# Minibinder interface with a Calx-beta domain

Target, a Calx-beta domain-containing protein from Candidatus Rokubacteria bacterium: MNDDVAGNVRFSNASYAVRVSAGTATITVTRSGGSAGGVTVSYATSDGTAVASVDYGATSGTLAFGPGVNSKTFTIPLLNNGGGNRTVTLTLSNPGGGAVLGSPSVAVLTIQPN

Starting 90-residue binder: MKYYYLLQIFFDSKYSDDNFSVFAILKTTKKKITKKEALKIAEKFIKYVKKKKPEEFEDYDPKNNHYNFNLFKLKKFSFKIDHFEIEIKN

This is the structural model for those sequences.
């Protein structure tokens, strides 16, 4: 019975791709293996081959999942400054409310040229 | 010399998947913005957005919602998303 466990939080995919013309990348974080209580998780971007303030807006924050809430998104602003495919590393950390990190807890966003 | 920053405010609802971002381009003479200064700017911007787009906040309850903010300096100004423009004097 999943009401006894908070579950895990993870990215919906190990990789994401978005064209820079979309303006933002939407990243989904899912809760699974339990739904008891409220849980939180922190998210952050870091440079892969993409450079913050040049190719994308550095993004970090906290998502809160209330009881029974199993999916949330956050958005990363994209800057159209030319060039080819570029990557951003996405990381989940600091799970709270009894949750643990699931897999994947690190993912890659690829920003594709127009 | 003028500097441009992108401010993102991300509103997160605890009890639903309803979350959204609003963006502003900040124009300022400040070469650096401290975390404390960034928080004050974010708080003023949130008040402004609530007045300008009250319909976006009809279900907003601070007990059940929180926000994240991100502020970063722009090296090039090329931003396609709908945004507010703010000039910060001082």
């Amino acid at each position: 019975m999943n009401d006894d466990v908070a579950g895990n939080v993870r990215f919906s995919n190990a990789s994401y791709a978005v064209r820079v013309s979309a303006g933002t990348a939407t990243i989904t974080v899912t809760r699974s293996g339990g739904s008891a209580g409220g849980v939180t998780v922190s998210y952050a971007t870091s440079d892969g081959t993409a450079v913050a303030s040049v190719d994308y807006g550095a993004t970090s924050g906290t998502l809160a999942f209330g009881p029974g809430v199993n999916s949330k998104t956050f958005t990363i602003p994209l800057l159209n400054n030319g060039g080819g495919n570029r990557t951003v590393t996405l990381t989940l950390s600091n799970p709270g409310g009894g949750a643990v990190l699931g897999s994947p807890s690190v993912a890659v966003l690829t920003i594709q040229p127009n | 010399m003028k500097y441009y920053y992108l401010l993102q405010i991300f509103f997160d609802s605890k009890y639903s998947d309803d979350n959204f971002s609003v963006f502003a381009i900040l124009k300022t003479t400040k070469k650096k913005i401290t975390k404390k200064e960034a928080l004050k700017i974010a708080e003023k911007f949130i008040k402004y957005v609530k007045k300008k787009k009250p319909e976006e906040f009809e279900d907003y309850d601070p007990k059940n919602n929180h926000y994240n903010f991100n502020l970063f300096k722009l090296k090039k100004f090329s931003f396609k998303i709908d945004h507010f423009e703010i000039e910060i004097k001082n």

The site covered the target strands at Ser60–Phe65 and Ser71–Pro77, Thr24 and nearby loops, facing three binder strands and their loops. All structures and binding effects were computed, not measured. Each step altered the reference, the best binder so far, and carried forward only where stated.

## The binder's strands and flanking loops

Step 1 made Tyr15→Trp and Ser16→Asp. Tyr15 had rested on target Gly66 and Pro67, and Ser16's backbone had hydrogen-bonded to target Lys72. With both in place, predicted affinity was about unchanged. Trp15 kept only Pro67, while Asp16 retained the backbone bond, which needs no particular side chain.

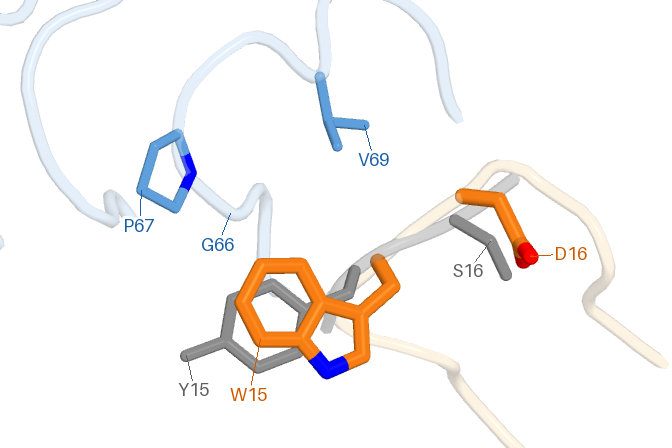
Tyr15→Trp and Ser16→Asp near target Gly66, Pro67 and Val69, with old side chains gray, new ones orange and target residues blue. The close-ups each come from a single predicted structure, whose polar contacts are dashed; some don't hold up in repeat predictions, and the text doesn't count them.

Step 2 combined Asp12→Asn, Asn68→Val, Lys73→Ala and Lys76→Arg. Asp12 had contacted target Leu63 and Ala64 and formed a salt bridge with Lys72; the others had met target Thr62, Ser53 and Asn81, respectively. The model expected greatly diminished binding and found no reliable pose. Losing Asp12's charge and Asn68's hydrogen-bonding amide may have contributed.

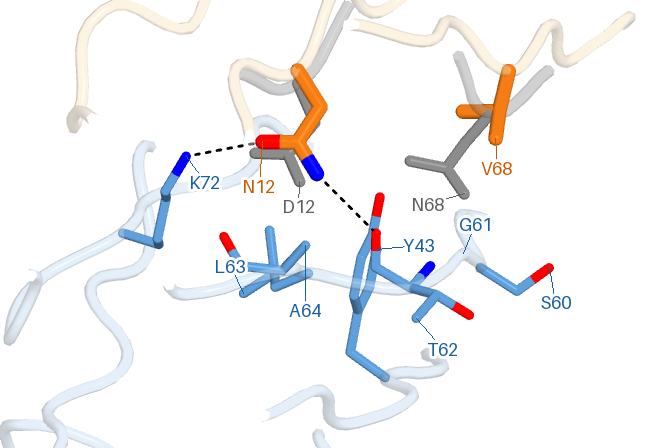
Asp12→Asn and Asn68→Val near target Thr62, Ala64 and Lys72.

Step 3 tried Phe10→Ile, Asn70→Arg, Phe72→Pro and Lys76→Arg. Phe10 had covered target Leu63 and Phe74, Asn70 had bonded to target Ser60, Phe72 had touched target Tyr56 and Pro77 among others, and Lys76 had met target Asn81. Predicted affinity fell sharply, with no dependable pose. Proline, lacking a backbone NH, may have disrupted the third strand.

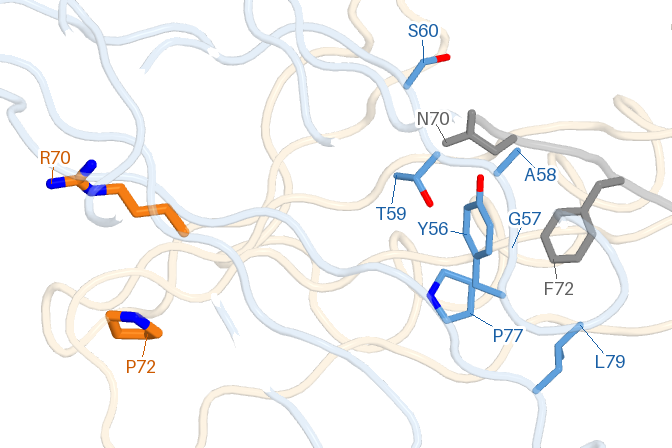
Phe72→Pro and Asn70→Arg, overlaid on the earlier pose, near target Tyr56, Ser60 and Pro77.

Step 4 introduced Phe23→Tyr, Asn68→Gln, Phe72→Val and Ile81→Gly. Phe23 and Ile81 had both touched target Thr24 and Pro77, Asn68 target Gly61 and Thr62, and Phe72 target Ser53, Tyr56, Gly57 and Pro77. The variant's affinity was estimated to be higher, and it became the reference. Tyr23 kept its packing and added a hydrogen bond to target Thr75, a plausible but not isolated source of the gain. Gln68 preserved the old contacts, Val72 kept Ser53 and Gly57, and Gly81 largely withdrew.

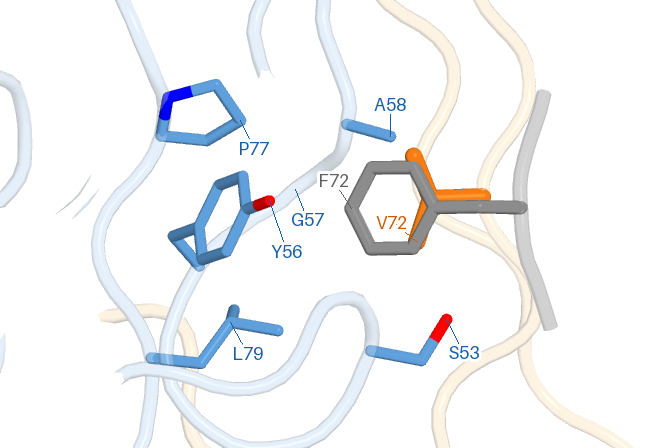
Phe72→Val near target Ser53, Tyr56, Gly57 and Pro77.

Step 5 paired Asn19→Tyr with Asn70→Ser, where the asparagines had hydrogen-bonded to target Thr73 and Ser60, respectively. Once these were in, predicted affinity was much lower. Tyr19 merely leaned on Thr73 and Ser70 grazed target Ala58, so the lost bonds probably mattered.

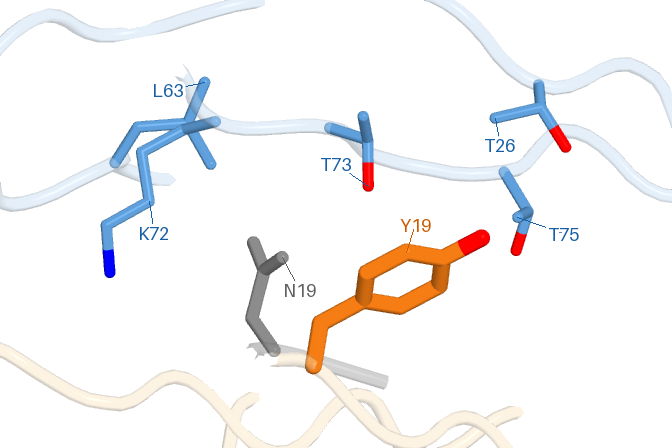
Asn19→Tyr near target Lys72, Thr73 and Thr75.

Step 6 made Gln8→Ala and Phe79→Trp. Gln8 had bonded to target Thr75, and Phe79 had sat against target Thr24, Pro77 and Leu79. Given these, the model expected far weaker binding and could not place the binder confidently. Alanine cannot supply glutamine's side-chain bonds, and tryptophan may have been too bulky.

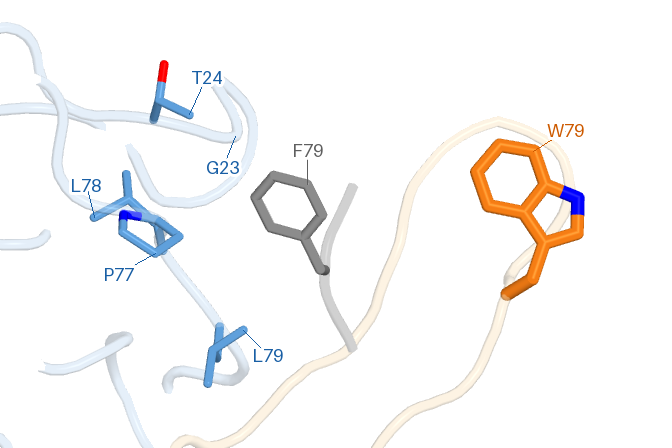
Phe79→Trp, overlaid on the earlier pose, near target Thr24, Pro77 and Leu79.

Step 7 combined Phe10→Lys, Gln68→His, Asn70→Arg and Lys75→Arg, at positions touching target Leu63, Thr62, Ser60 and Val54, respectively. Predicted affinity dropped steeply, and no convincing pose emerged. Disturbing both amides that bonded to the target backbone was one possible cause.

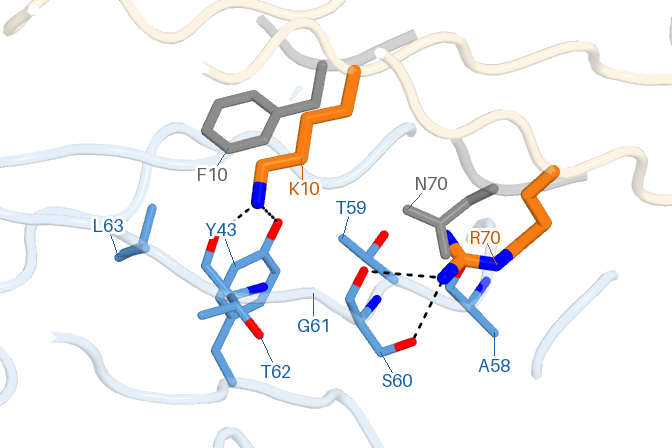
Phe10→Lys and Asn70→Arg near target Ser60, Thr62 and Leu63.

Step 8 tried Phe10→Ile, Lys14→Ile, Tyr23→Ile and Lys75→Phe. The old residues had met, in turn, target Leu63; Ala64 and Gly66; Thr24, Thr75 and Pro77; and Val54. Affinity was estimated to be far below the reference's. Ile14 kept its contacts, but Ile10 moved to target Tyr43, Phe75 moved to target Ser53, and Ile23 held only Pro77. Losing Tyr23's ring and hydroxyl probably contributed.

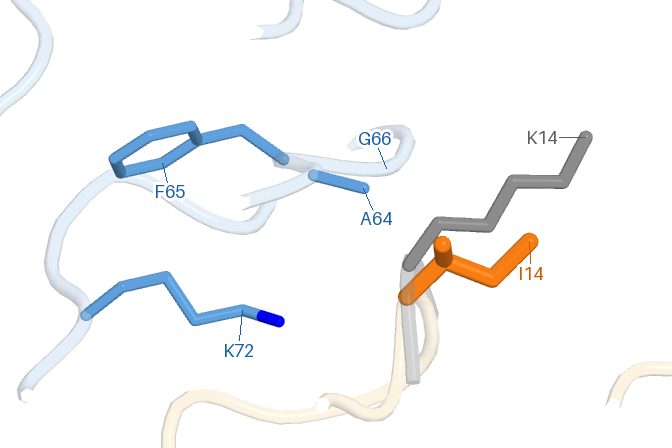
Lys14→Ile near target Ala64, Phe65 and Gly66.

Step 9 introduced Asp12→Ile, Lys14→Gly, Tyr15→Leu and Gly81→Gln. Asp12 had bonded to target Ala64 and Lys72, and Lys14 to target Gly66; the other two had hardly touched the target. With these in place, predicted affinity was much lower. The pose shifted, and although Leu15 and Gln81 found new hydrogen bonds, binder Gln8 left target Thr75. Ile12 and Gly14 barely made contact, suggesting that this end had lost its anchor.

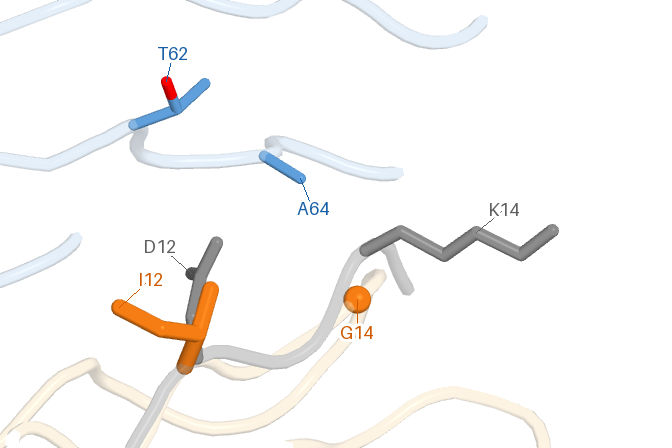
Lys14→Gly and Asp12→Ile near target Thr62 and Ala64, with the old binder overlaid on the new pose.

## The surface around target Thr75 and Pro77

Step 10 made Asp12→Glu, Tyr23→Phe, Gln68→Asn and Lys80→Glu. The first three had bonded to target Lys72, Thr75 and Thr62, respectively, while Lys80 had brushed target Gly23. The model expected greatly diminished binding. In a shifted pose, Glu12 bonded to Thr62 and lost the salt bridge, Phe23 kept only target Pro77, Asn68 disengaged and Glu80 reached target Asn80. Since Phe23 and Asn68 had both made contacts in the starting binder, context evidently mattered.

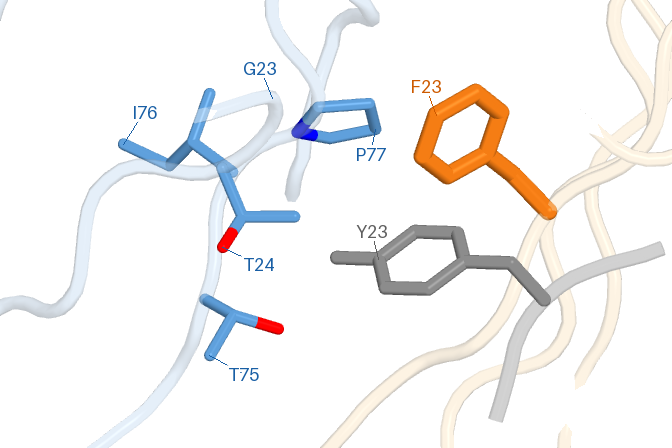
Tyr23→Phe near target Thr24, Thr75 and Pro77.

Step 11 paired Asp17→Glu with Tyr23→Phe. Asp17 had only skimmed target Val69, Ser71 and Lys72, whereas Tyr23 had bonded to target Thr75. Predicted affinity decreased. The binder shifted: Glu17's backbone bonded to Lys72, Phe23 lay on target Pro77 and Leu79, and binder Gln8 lost Thr75. The tyrosine hydroxyl may have helped hold the reference's alignment.

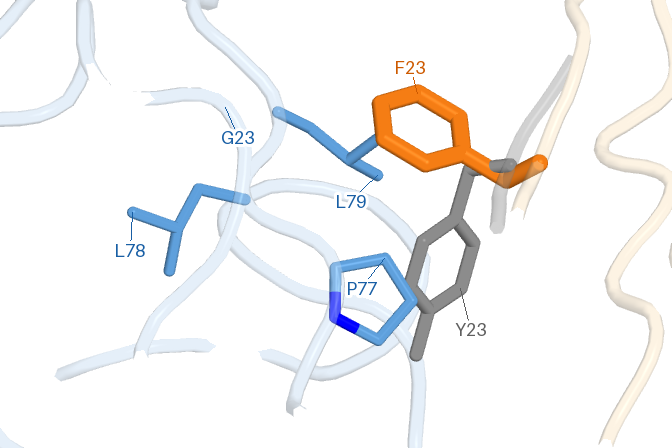
Tyr23→Phe near target Pro77 and Leu79, with the old binder overlaid on the new pose.

Step 12 combined Asn19→His, Tyr23→Phe, Leu74→Lys and Phe79→His. Asn19 and Tyr23 had bonded to target Thr73 and Thr75, and Leu74 and Phe79 had both packed against target Leu79. Estimated affinity was far lower, without a trustworthy pose. Polar side chains likely suited that greasy patch poorly.

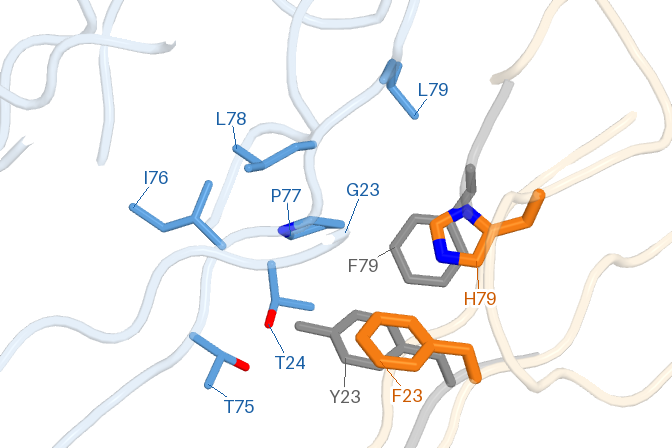
Phe79→His and Tyr23→Phe near target Thr24, Thr75, Pro77 and Leu79.

## The third strand and the patch by target Leu79

Step 13 tried Gln68→Phe, Leu71→Gly, Val72→Lys and Lys73→Asn. Gln68 had bonded to target Thr62, Val72 and Lys73 had met target Ser53, and Leu71 had made no lasting contact. Once these were in, predicted affinity was much lower and the pose uncertain. Phenylalanine cannot replace the amide's bond, and glycine may have loosened the strand.

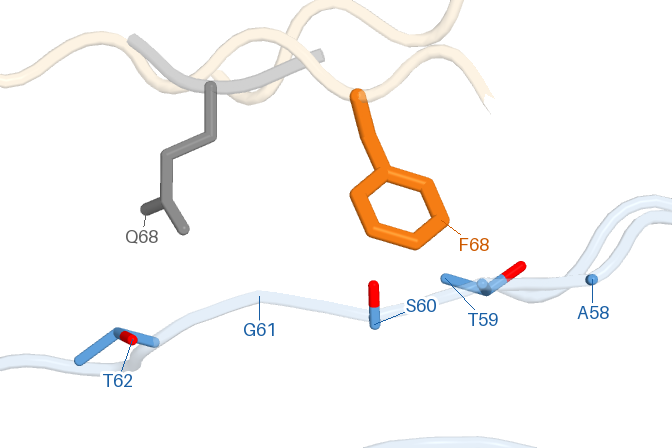
Gln68→Phe, overlaid on the earlier pose, near target Ser60, Gly61 and Thr62.

Step 14 made Tyr23→Ala and Lys73→Arg. Tyr23 had engaged target Thr24, Thr75 and Pro77, and Lys73's backbone had bonded to target Ser53. The model expected far poorer binding. Arg73 scarcely reached Ser53, and bonds from binder Gln8 and Asn70 to the target backbone disappeared. Ala23 lost contact, probably being too short to span the gap.

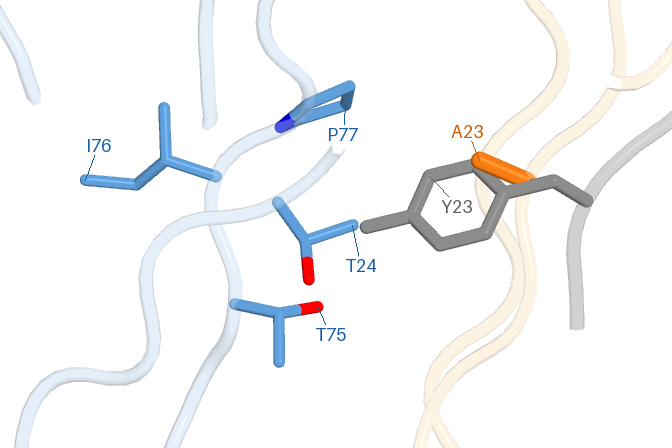
Tyr23→Ala near target Thr24, Thr75 and Pro77.

Step 15 paired Leu74→Ile with Phe79→Asn. Both had touched target Leu79, and Phe79 also target Thr24 and Pro77. Predicted affinity fell sharply. Ile74 kept Leu79 and added target Ser53, but Asn79 barely made contact and binder Tyr23 lost its hydrogen bond. Removing the ring was the likelier cause.

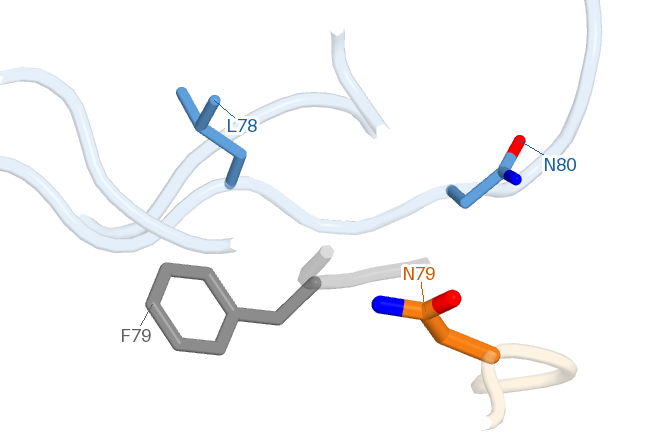
Phe79→Asn near target Leu78 and Asn80, with the old binder overlaid on the new pose.

## Contacts near target Gly66, Lys72 and Asn80

Step 16 introduced Lys14→Phe and Ser78→Asn. Lys14 had touched target Ala64 and bonded backbone to backbone with Gly66; Ser78 had bonded to target Asn80. The variant's affinity was estimated to be higher, and it became the reference. Phe14 kept the bond and spread over target Gly38 and Ala64–Pro67, whose exposed backbone plausibly suited a flat ring. Asn78 added packing on target Leu79 and a backbone bond with Asn80, and binder Lys76 bonded to target Asn81. Either replacement could have helped.

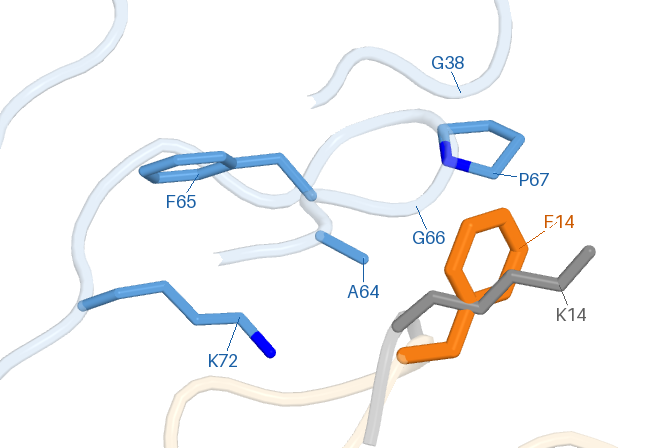
Lys14→Phe near target Gly38, Ala64, Phe65, Gly66 and Pro67.

Step 17 made Phe14→Glu and Asn19→Asp. Phe14 had covered the patch around target Gly66, and Asn19 had bonded to target Thr73. With both in place, predicted affinity was lower. Asp19 switched to a salt bridge with target Lys72, while Glu14 kept only its backbone bond. The lost packing was the probable cost.

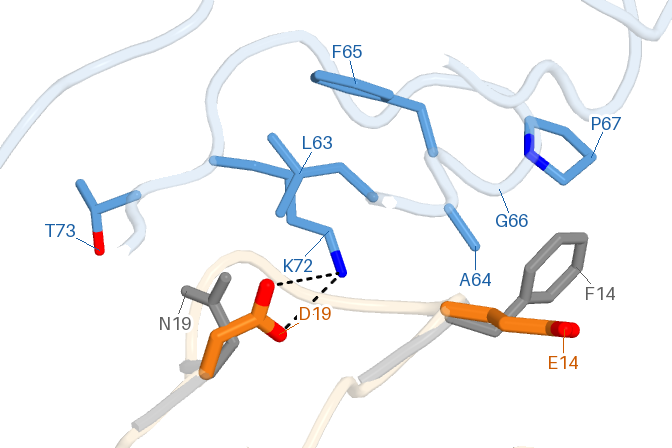
Phe14→Glu and Asn19→Asp near target Ala64, Gly66, Pro67 and Lys72.

Step 18 paired Phe10→Arg with Asn19→Asp. Phe10 had rested on target Leu63 and Phe74, and Asn19 had bonded to target Thr73. The model expected essentially unaltered binding, and the reference stayed. Arg10 bonded to Thr73's backbone and Asp19 again paired with target Lys72, so polar contacts may have offset the lost packing.

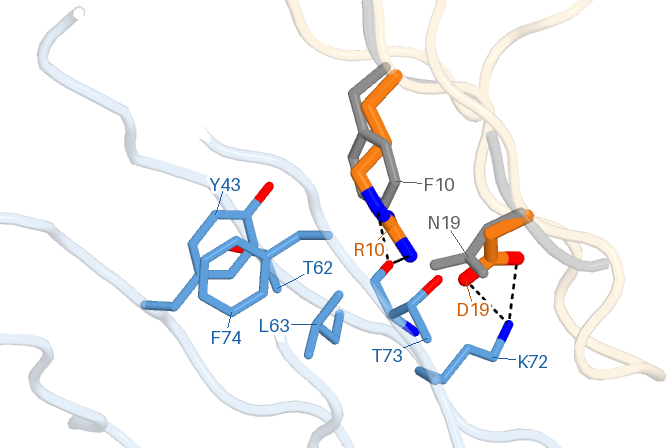
Phe10→Arg and Asn19→Asp near target Leu63, Lys72, Thr73 and Phe74.

## What the target favored

The best design came from step 16 and was predicted to bind far better than the start, with a confidently modelled interface. It carried Lys14→Phe, Phe23→Tyr, Asn68→Gln, Phe72→Val, Ser78→Asn and Ile81→Gly.

Final binder: MKYYYLLQIFFDSFYSDDNFSVYAILKTTKKKITKKEALKIAEKFIKYVKKKKPEEFEDYDPKNNHYQFNLVKLKKFNFKGDHFEIEIKN

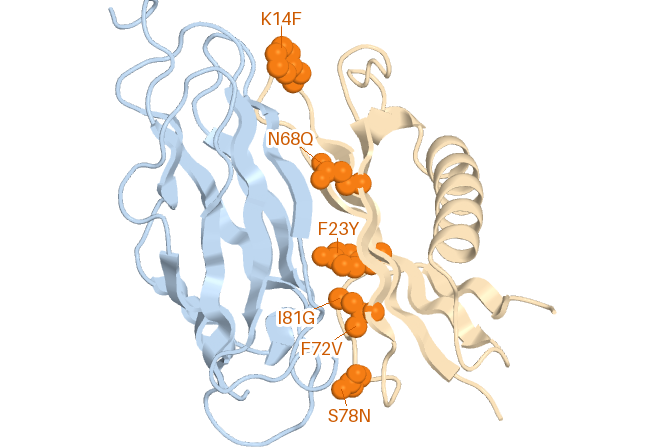
The final complex, with the target pale blue, the binder pale orange and side chains that differ from the start as orange spheres.

The predictions favored aromatic rings on shallow target patches: binder Phe14 by target Gly66, Tyr23 across Thr24 and Pro77 with a bond to Thr75, and Phe79 by Pro77 and Leu79. They also favored polar side chains along the target's strands and adjoining loop: binder Gln8 at target Thr75, Asp12 at Lys72, Gln68 at Thr62, Asn70 at Ser60 and Asn78 at Asn80.

Binder positions 15 and 16 tolerated Trp and Asp together, as did 10 and 19 with Arg and Asp, while 72 and 81 could be small. The predictions argued against removing the rings at 14, 23 and 79, losing Tyr23's hydroxyl, altering Asp12, Gln8 or Asn70, or putting proline or glycine in the third strand. Because every step bundled replacements, these single-position preferences remain inferences.